Steps in the Design of a Minibinder for a YCII-Related Protein

Target, a YCII-related domain-containing protein from Cytophagales: MKNLLILLSFFLIGTACAQSPYTFVFLNKKPDADQLPKEEISKIMEGHMANIERLAKEGKLVAAGPFQGGGGIFILKTSNVEEAKTWLSTDPGIKAKRWDVELYLYKPRQGSVCAVSEPYEMVEYSFVRFDAVVSKFTASTYPQIIRKHDEYLKKLANTGNVVTEGIFGDHDGGILIMKGEVQRDIFETDPGVQEGLLELEIKKLYIAKGSFCEK
Starting binder, a minibinder of 72 residues: MSKESVLDAQLQQFVKFVRKWLKEDRDDDDDDDDNDDDIEDDILDKLQFFYAAVPRGADGREVRRRLLRLLR

Predicted structure:
Amino acid sequence: MKNLLILLSFFLIGTACAQSPYTFVFLNKKPDADQLPKEEISKIMEGHMANIERLAKEGKLVAAGPFQGGGGIFILKTSNVEEAKTWLSTDPGIKAKRWDVELYLYKPRQGSVCAVSEPYEMVEYSFVRFDAVVSKFTASTYPQIIRKHDEYLKKLANTGNVVTEGIFGDHDGGILIMKGEVQRDIFETDPGVQEGLLELEIKKLYIAKGSFCEK
Amino acid sequence: MSKESVLDAQLQQFVKFVRKWLKEDRDDDDDDDDNDDDIEDDILDKLQFFYAAVPRGADGREVRRRLLRLLR
């Protein structure tokens, strides 16, 4: 009788699930995008800004920022990529196909994503994207190499310069955001990059400080 | 602090970063006779992602107008 009550108590302990509440959105620059009259571009811009403010007020858009070379990112508070597409469908800039849009289920591992309140302090971070090269993947080697890549990122975190990092989907690449300038050569010994399973893209991101819950 | 004062400060910070980025891009390329009028288009293009820094309730026309005034 007493042991049964103890076992029932253990079954009442809720699971604290690791949460992946985000869709990561790349809005990629289109070279020579449609040449529209300036008045039409201005109306699209006004509607785009209003749509982004609405999504932020509704708690749907958590973070956003441009890249130096063009384009930028949104981070949406949903783990459902199809729901994220629906939320973006009201954006006049997306309707007008101003960008090439990519959406990924995003699972932060170090750091997180936070909505920042006014007044904002804007910062420049180095944004590193790891693109998975699925055509080079083998079932026997990909998991081993990706584990070594993950160990490499944990060592980078010990430098104190990692703001956040996370993965797309079931580890179909991911991102790393760092303070300061990041040179490609710091990844020469990353096994994922060495084996050609992860391709590297490095950009400068302008974003509100605290968007990754960092101090 | 007024919403207009916050908007001006955030747009000034934004313009400063975009000017820095455009200068860095020119230094990486051979400097052809680029027209500085392109800076307005590049700034407006990047403004599309600057909403975390825009005060709530700012009208997109007013943000654009204030930005263009800062570029003069």

Where on the target does the binder sit? One side of the site is a target helix running from Lys38 to Ala56, which mixes charged residues such as Glu46 and Glu53 with greasy ones such as Ile41 and Met49. Beside it lie strands carrying Leu27, Pro66, Phe67, Phe74, Met122 and Tyr206, with a run of glycines at 70 to 72. Loops add Lys29, Gln68, Arg98, Trp99, Glu118 and Tyr120. The binder meets this surface with three helices.

Everything below, structures and outcomes alike, is computed by a structure prediction model; no experiment has tested it. Each step starts from the running best, the design that has done best so far.

Step 1. Take F17T/V54A. On helix 1 of the binder, Phe17 rests against the target's Tyr206; on helix 2, Val54 has no steady target contact. How would you expect this variant to fare against the target, compared with the running best?
Result: It is predicted to fare about equally, so the starting design remains the running best. Thr17 still meets Tyr206, and Ala54, like the valine before it, touches nothing steadily. With so little changed at the interface, an even result is perhaps unsurprising.

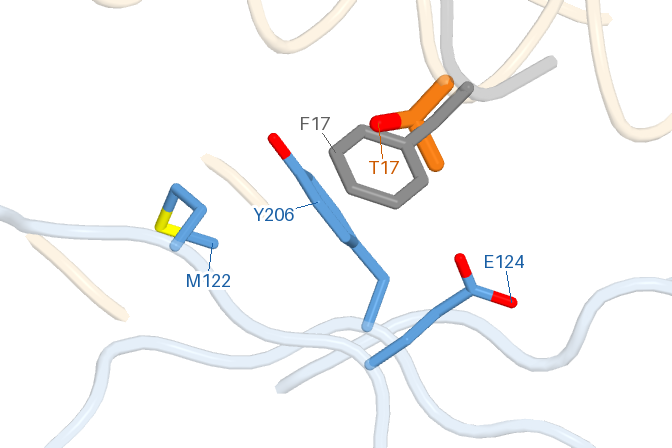
Close-up of F17T, with the old side chain in gray, the new one in orange and the target's Met122, Glu124 and Tyr206 in blue. In every panel, a dashed line is a polar contact in that particular model; the text goes by what most predictions agree on, which may be fewer bonds.

Step 2. Now A52S. Ala52, on helix 2, only grazes the target's Tyr120 and Ala208. Does the variant retain less affinity for the target than the running best?
Result: Yes, it is predicted to retain less, and the running best is unchanged. The model no longer places residue 52 against the target with confidence. One possible reason is that serine brings a polar hydroxyl to a spot where alanine offers only a small nonpolar surface.

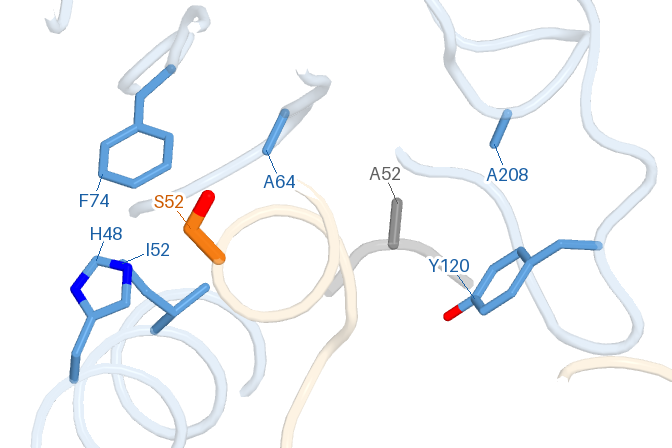
Close-up of A52S, the variant laid onto the earlier design's pose, with the target's His48, Ile52, Ala64, Phe74, Tyr120 and Ala208.

Step 3. What does K20R do to binding? Lys20, on helix 1, forms a salt bridge with the target's Glu124, though it also sits near Lys204, which carries the same charge.
Result: Nothing notable; predicted binding holds steady, and the running best stays. Arg20 keeps the salt bridge with Glu124. Elsewhere, Tyr51 now meets Glu53, Pro55 meets Glu118, and Arg64 hydrogen-bonds to Ser42. The like-for-like charge probably explains why so little changes.

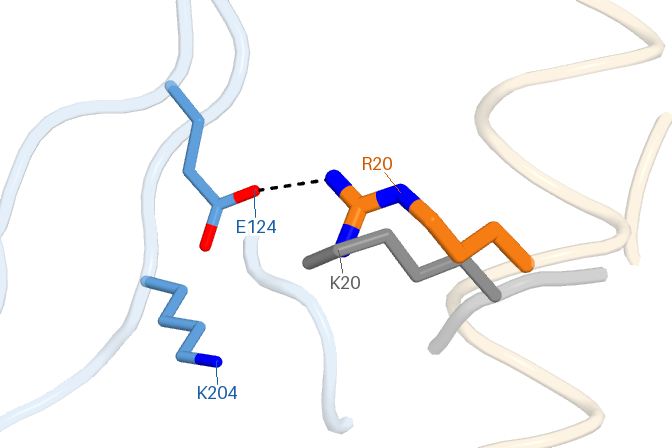
Close-up of K20R, with the target's Glu124 and Lys204.

Step 4. Four mutations arrive together: K3R/V6E/Q10L/Q48G. The first three are on helix 1, where Lys3 and Val6 have no steady contact and Gln10 lies against the target's Tyr120. Gln48, on helix 2, touches Met45, His48 and Trp99, and its backbone hydrogen-bonds to His48. How does the combination compare with the running best?
Result: It is predicted to fare better, and it becomes the running best. Leu10 still lies against Tyr120, while Gly48 makes only faint contact with the target helix. Arg3 and Glu6 touch nothing steadily. Ala52 now meets Ile52, and Val54 meets Tyr120. Nothing here separates the four mutations, so none can claim the gain.

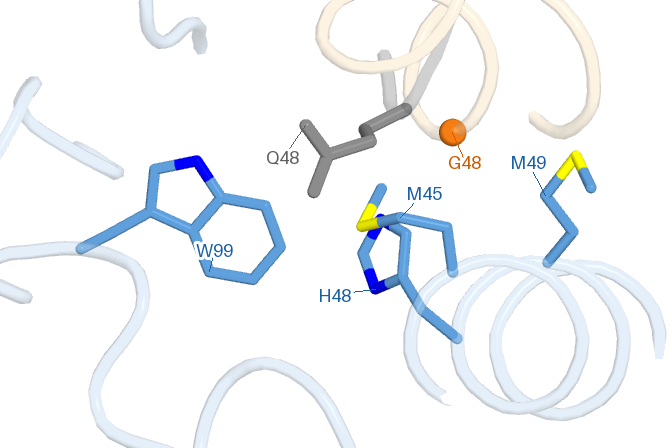
Close-up of Q48G, with the target's Met45, His48, Met49 and Trp99.

Step 5. Consider W21K/D41W. Trp21, on helix 1, spreads over the target's Phe67, Gln68, Glu124, Lys204, Leu205 and Tyr206, with hydrogen bonds to Gln68 (through its backbone) and Glu124. Asp41, on helix 2, just brushes Lys38. Does this pair retain less affinity than the running best?
Result: Yes, far less by prediction, and the running best stays. Neither new residue is placed with confidence. Lysine lacks tryptophan's broad aromatic surface, which may well matter here, but D41W changes at the same time and could share the blame.

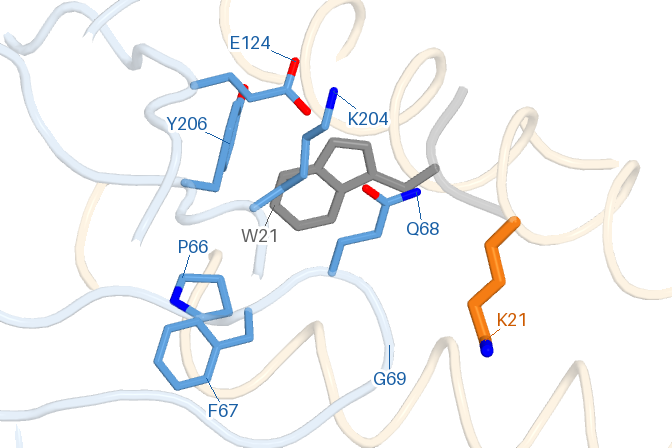
Close-up of W21K, with the target's Pro66, Phe67, Gln68, Gly69, Glu124, Lys204 and Tyr206.

Step 6. What does Y51H do to binding? Tyr51, on helix 2, lies against the target's Met49 and Glu53 and hydrogen-bonds to Glu53.
Result: Nothing notable is predicted, and the running best stays. His51 turns up against Leu61 instead, and the backbone hydrogen bond from Gly57 to Glu53 is gone. The model seems able to do without these contacts, which suggests that they add little to its estimate.

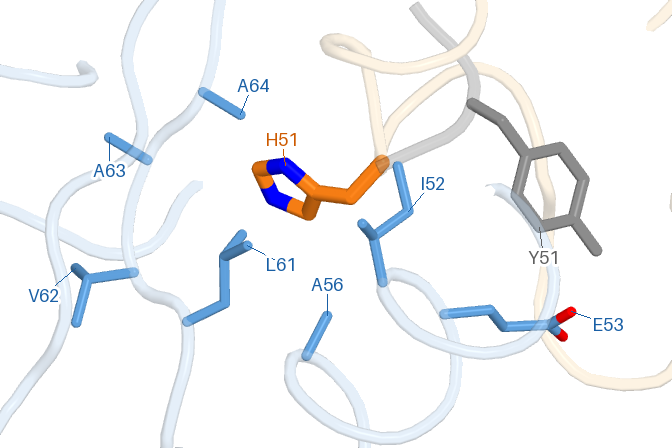
Close-up of Y51H, with the target's Ile52, Glu53, Ala56, Leu61, Val62, Ala63 and Ala64.

Step 7. The next set is Q13I/W21V/L44K/F49H. On helix 1, the Gln13 side chain hydrogen-bonds to the backbone of the target's Met122, and Trp21 has the contacts described in Step 5. On helix 2, Leu44 skims Met45, while Phe49 fills a pocket formed by Leu27, Gly65, Pro66, Gly71, Gly72, Phe74 and Trp99. How does the variant fare beside the running best?
Result: It is predicted to fare far worse, and the running best stays. None of the four new residues is placed confidently. Two large aromatic side chains give way to smaller ones at once, a likely contributor, though the four effects cannot be told apart.

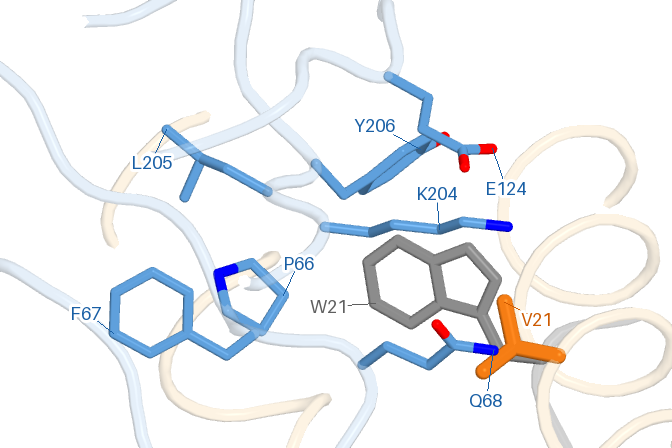
Close-up of W21V, the variant laid onto the earlier design's pose, with the target's Pro66, Phe67, Gln68, Glu124, Lys204, Leu205 and Tyr206.

Step 8. Next comes F17Y/D41V/L44V/K46R. Phe17 touches the target's Glu124 and Tyr206; Asp41 brushes Lys38; Leu44 skims Met45. Lys46, on helix 2, lies against Pro66 and Gln68, and its side chain hydrogen-bonds to the backbone of Gln68. Does the variant hold less affinity than the running best?
Result: Yes, it is predicted to hold less, and the running best stays. All four new residues lose a confident placement, so the model offers no contacts that would show which mutation does the harm.

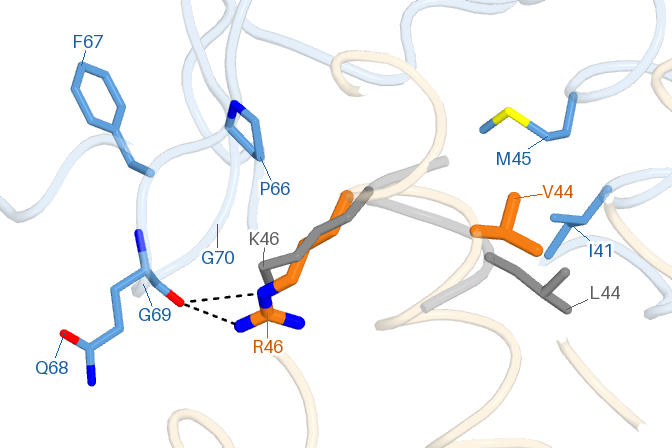
Close-up of K46R and L44V, with the target's Ile41, Met45, Pro66, Phe67, Gln68, Gly69 and Gly70.

Step 9. What does F14M/K46L/A53V/R64K do to binding? Phe14, on helix 1, rests against the target's Tyr206. Lys46 has the contacts given in Step 8. Ala53, on helix 2, grazes Ala64, Tyr120 and Ala208, and Arg64, on helix 3, hydrogen-bonds to Ser42.
Result: Predicted binding holds about steady, and the running best stays. Met14 touches nothing steadily and Leu46 keeps only Pro66, but Val53 now meets Tyr120 and Met122, and Lys64 retains the bond to Ser42. Gly48 and Phe50 gain contacts while Ala52 and Val54 lose theirs. Gains and losses may simply offset each other.

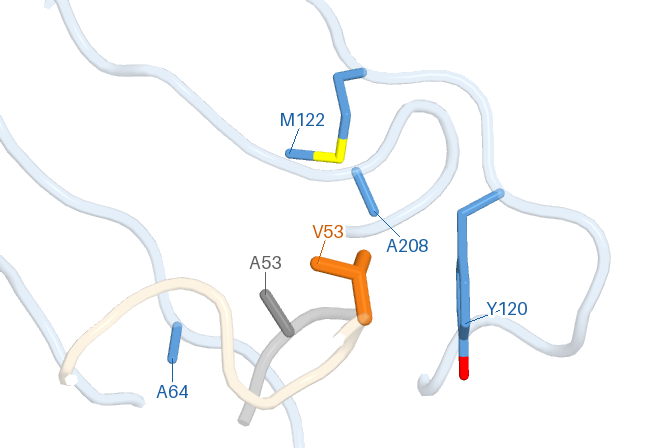
Close-up of A53V, with the target's Ala64, Tyr120, Met122 and Ala208.

Step 10. Here position 46 changes alone: K46S. Lys46 still lies against the target's Pro66 and Gln68 and bonds to the backbone of Gln68. How does the variant fare compared with the running best?
Result: It is predicted to fare better, and it becomes the running best. Ser46 itself makes only slight contact with Gly70 and Gly71, but the whole pose shifts. Asp45 gains a salt bridge with Arg98 and a backbone hydrogen bond to Trp99, and Leu44 meets Ile41. Polar contacts from Gln13, Lys20 and Trp21 disappear. The new pairing of opposite charges at Asp45 may help to pay for them.

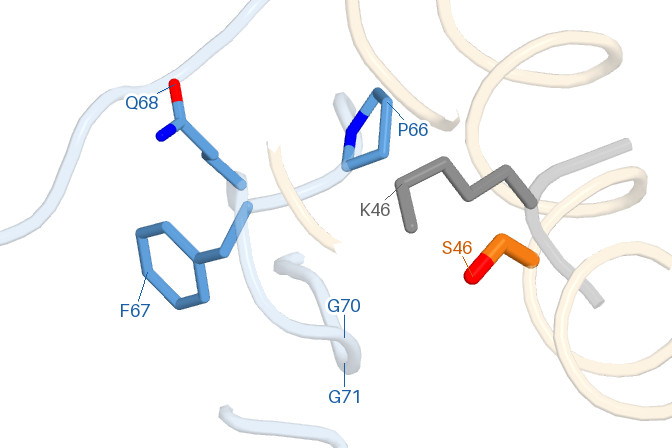
Close-up of K46S, with the target's Pro66, Phe67, Gln68, Gly70 and Gly71.

Step 11. Consider G60P. Gly60, at helix 3, makes a backbone hydrogen bond to the target's Glu118. Does the variant retain less affinity than the running best?
Result: Yes, it is predicted to retain far less, and the running best stays. Pro60 does reach Met49, but the pose shifts again. Asp45 loses both its salt bridge with Arg98 and its bond to Trp99, and Pro55 loses Val116. The broken charge pair at Asp45 is a plausible part of the cost.

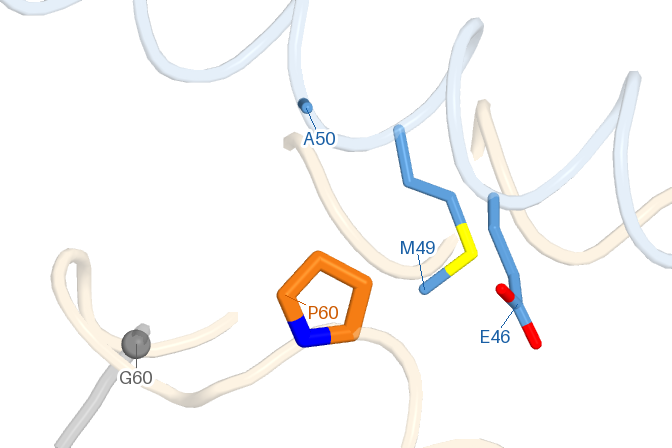
Close-up of G60P, the old binder laid onto the new pose, with the target's Glu46, Met49 and Ala50.

Step 12. What does F49Q do to binding? Phe49 still sits among the target's Leu27, Pro66, Gly71, Gly72, Phe74 and Trp99.
Result: It weakens predicted binding greatly, and the running best stays. Gln49 has no confident placement. Glutamine is polar and has no aromatic ring, so it is probably a poor replacement in such a largely nonpolar pocket.

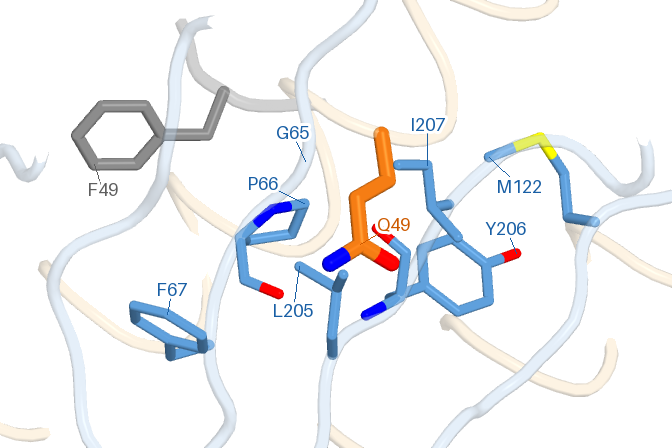
Close-up of F49Q, the variant laid onto the earlier design's pose, with the target's Gly65, Pro66, Phe67, Met122, Leu205, Tyr206 and Ile207.

Step 13. V54A returns, this time alone. In the current design Val54 does touch the target, resting against Tyr120. How does the variant fare against the running best?
Result: It is predicted to fare better, and it becomes the running best. Ala54 has no steady target contact, and the only listed gain is Asp41 settling against Lys38. These contacts do not really explain the improvement.

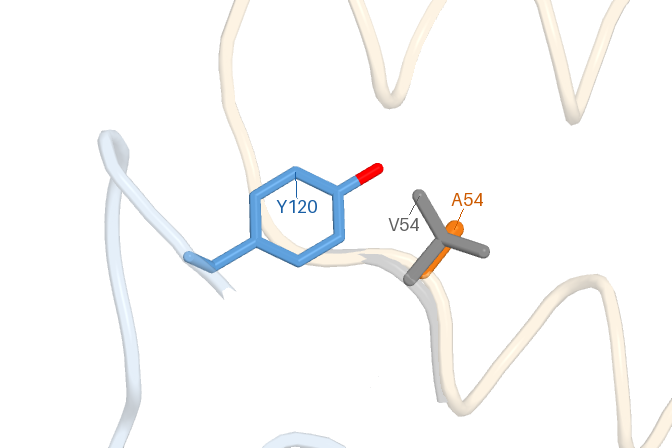
Close-up of V54A, with the target's Tyr120.

Step 14. Now P55V. Pro55, near the end of helix 2, lies against the target's Val116, Ser117, Tyr120 and Ala208. Does the variant retain less affinity than the running best?
Result: Yes, far less by prediction, and the running best stays. Val55 keeps only a faint touch on Tyr120, and the pose shifts. New salt bridges link Arg3 to Glu118, Lys20 to Glu124 and Asp41 to Lys38, yet the one between Asp45 and Arg98 is lost. The extra charge pairs evidently do not make up for the losses in the model's estimate.

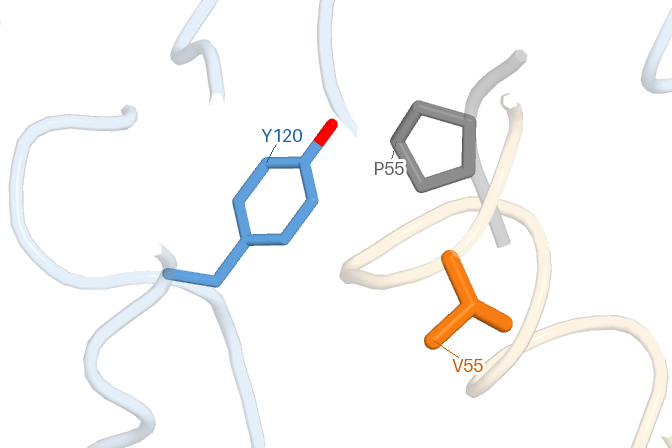
Close-up of P55V, the old binder laid onto the new pose, with the target's Tyr120.

Step 15. What does P55A/G60P do to binding? Pro55 has the contacts just described, and Gly60 has its backbone hydrogen bond to Glu118.
Result: It strengthens predicted binding, and the pair becomes the running best. Ala55 only skims Tyr120, but Pro60 now rests against Glu46, Met49 and Ala50. In the shifted pose Phe17 moves from Tyr206 to Met122, Asp42 forms a salt bridge with Lys29, and Leu44 meets Ser42. This time Asp45 keeps its contacts with Arg98 and Trp99, which may be why proline at 60 is tolerated here and not in Step 11. P55A is never tried alone, so its own share is unknown.

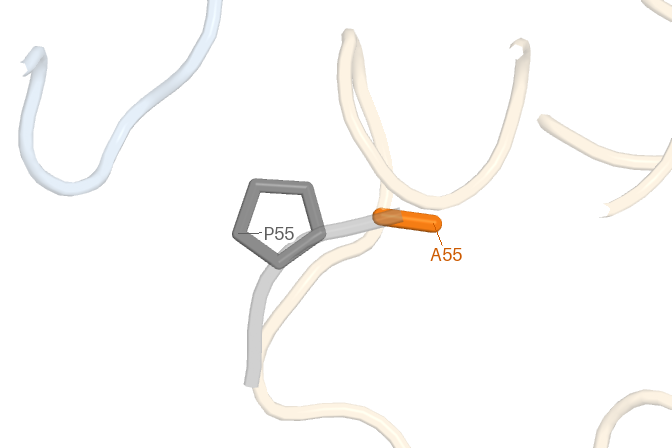
Close-up of P55A, the old binder laid onto the new pose, where no target residue is close enough to be drawn.

Step 16. K20R comes back, joined by D37E. In this pose neither Lys20 nor Asp37, which sits in a loop, has a steady target contact. How does the variant compare with the running best?
Result: It is predicted to fare worse, and the running best stays. Arg20 gains a salt bridge with Glu124, while Glu37 touches nothing. Phe17 swings from Met122 back to Tyr206, Glu40 loses Lys38, and Ala53 loses Ile207. Those losses may outweigh the new salt bridge, but the two mutations cannot be separated.

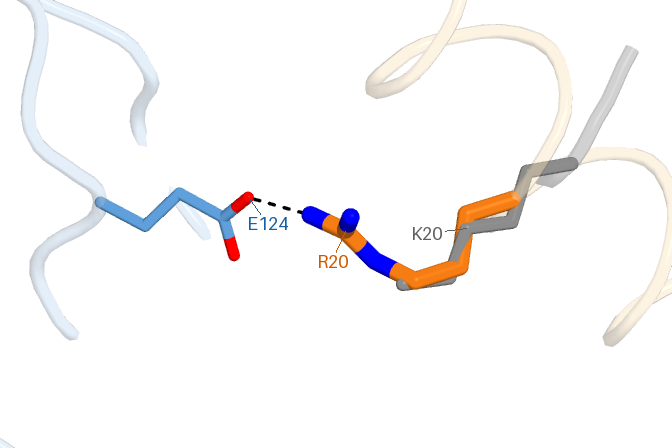
Close-up of K20R, with the target's Glu124.

Step 17. Last, F17Y/E24A. Phe17 lies against the target's Met122, and Glu24, also on helix 1, hydrogen-bonds to Gln68. Does this variant retain less affinity than the running best?
Result: Yes, it is predicted to retain far less, and the running best stays. Tyr17 sits against Tyr206 instead of Met122, and Ala24, whose side chain cannot hydrogen-bond, touches nothing steadily. Either change could matter; the pair does not say which.

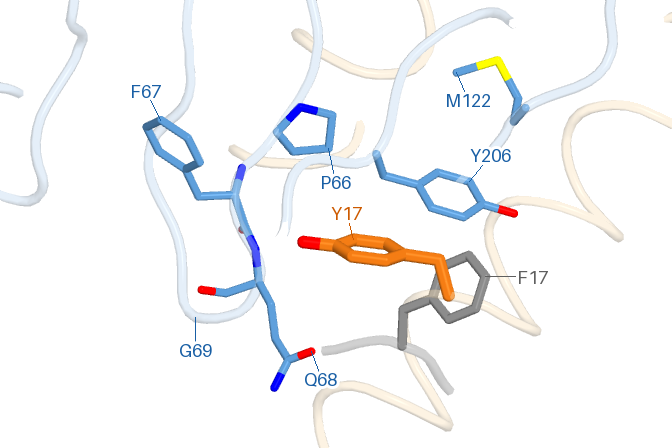
Close-up of F17Y, with the target's Pro66, Phe67, Gln68, Gly69, Met122 and Tyr206.

The overall best is therefore the design from Step 15. It differs from the start by K3R, V6E, Q10L, K46S, Q48G, V54A, P55A and G60P, and is predicted to bind far better, through an interface the model places with confidence. Whether it binds in reality is unknown.
Final design: MSRESELDALLQQFVKFVRKWLKEDRDDDDDDDDNDDDIEDDILDSLGFFYAAAARGADPREVRRRLLRLLR

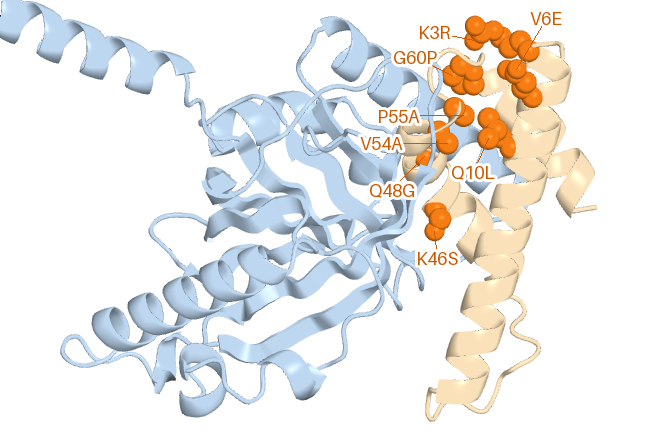
The whole final complex, with the target in pale blue, the binder in pale orange and the side chains that differ from the start as orange spheres.

What, then, does this target want from a binder? The predictions favor a large aromatic anchor at position 49, among Leu27, Pro66, Phe74 and Trp99; glutamine there, tested alone, is very costly. They also favor keeping Trp21 against Phe67, Gln68 and Tyr206, although its replacements were only tried alongside other mutations.

Around these anchors, small residues do well on helix 2. Serine at 46 and alanine at 54 each help when tested alone in their settings, and alanine at 52 is preferred to serine. Position 55 is touchy: valine is very costly in place of proline, while alanine is accepted together with proline at 60. Proline at 60 depends on that setting, since alone it does great harm.

Charge should be matched to the surface. In the final model, acidic Glu40, Asp42 and Asp45 face the target's Lys38, Lys29 and Arg98, while basic Arg3 and Arg64 face Glu118 and Glu46. The Asp45 pairing is lost in both the G60P and P55V failures, so it looks worth protecting, though it was never mutated itself. A new salt bridge is no guarantee of a gain, as Arg20 shows.

What should be avoided? Above all, a polar replacement for Phe49, and, with less certainty, the loss of Trp21's aromatic surface. Changes at Phe17 and Glu24 also call for caution, since tyrosine and alanine there fail together, without showing which is at fault.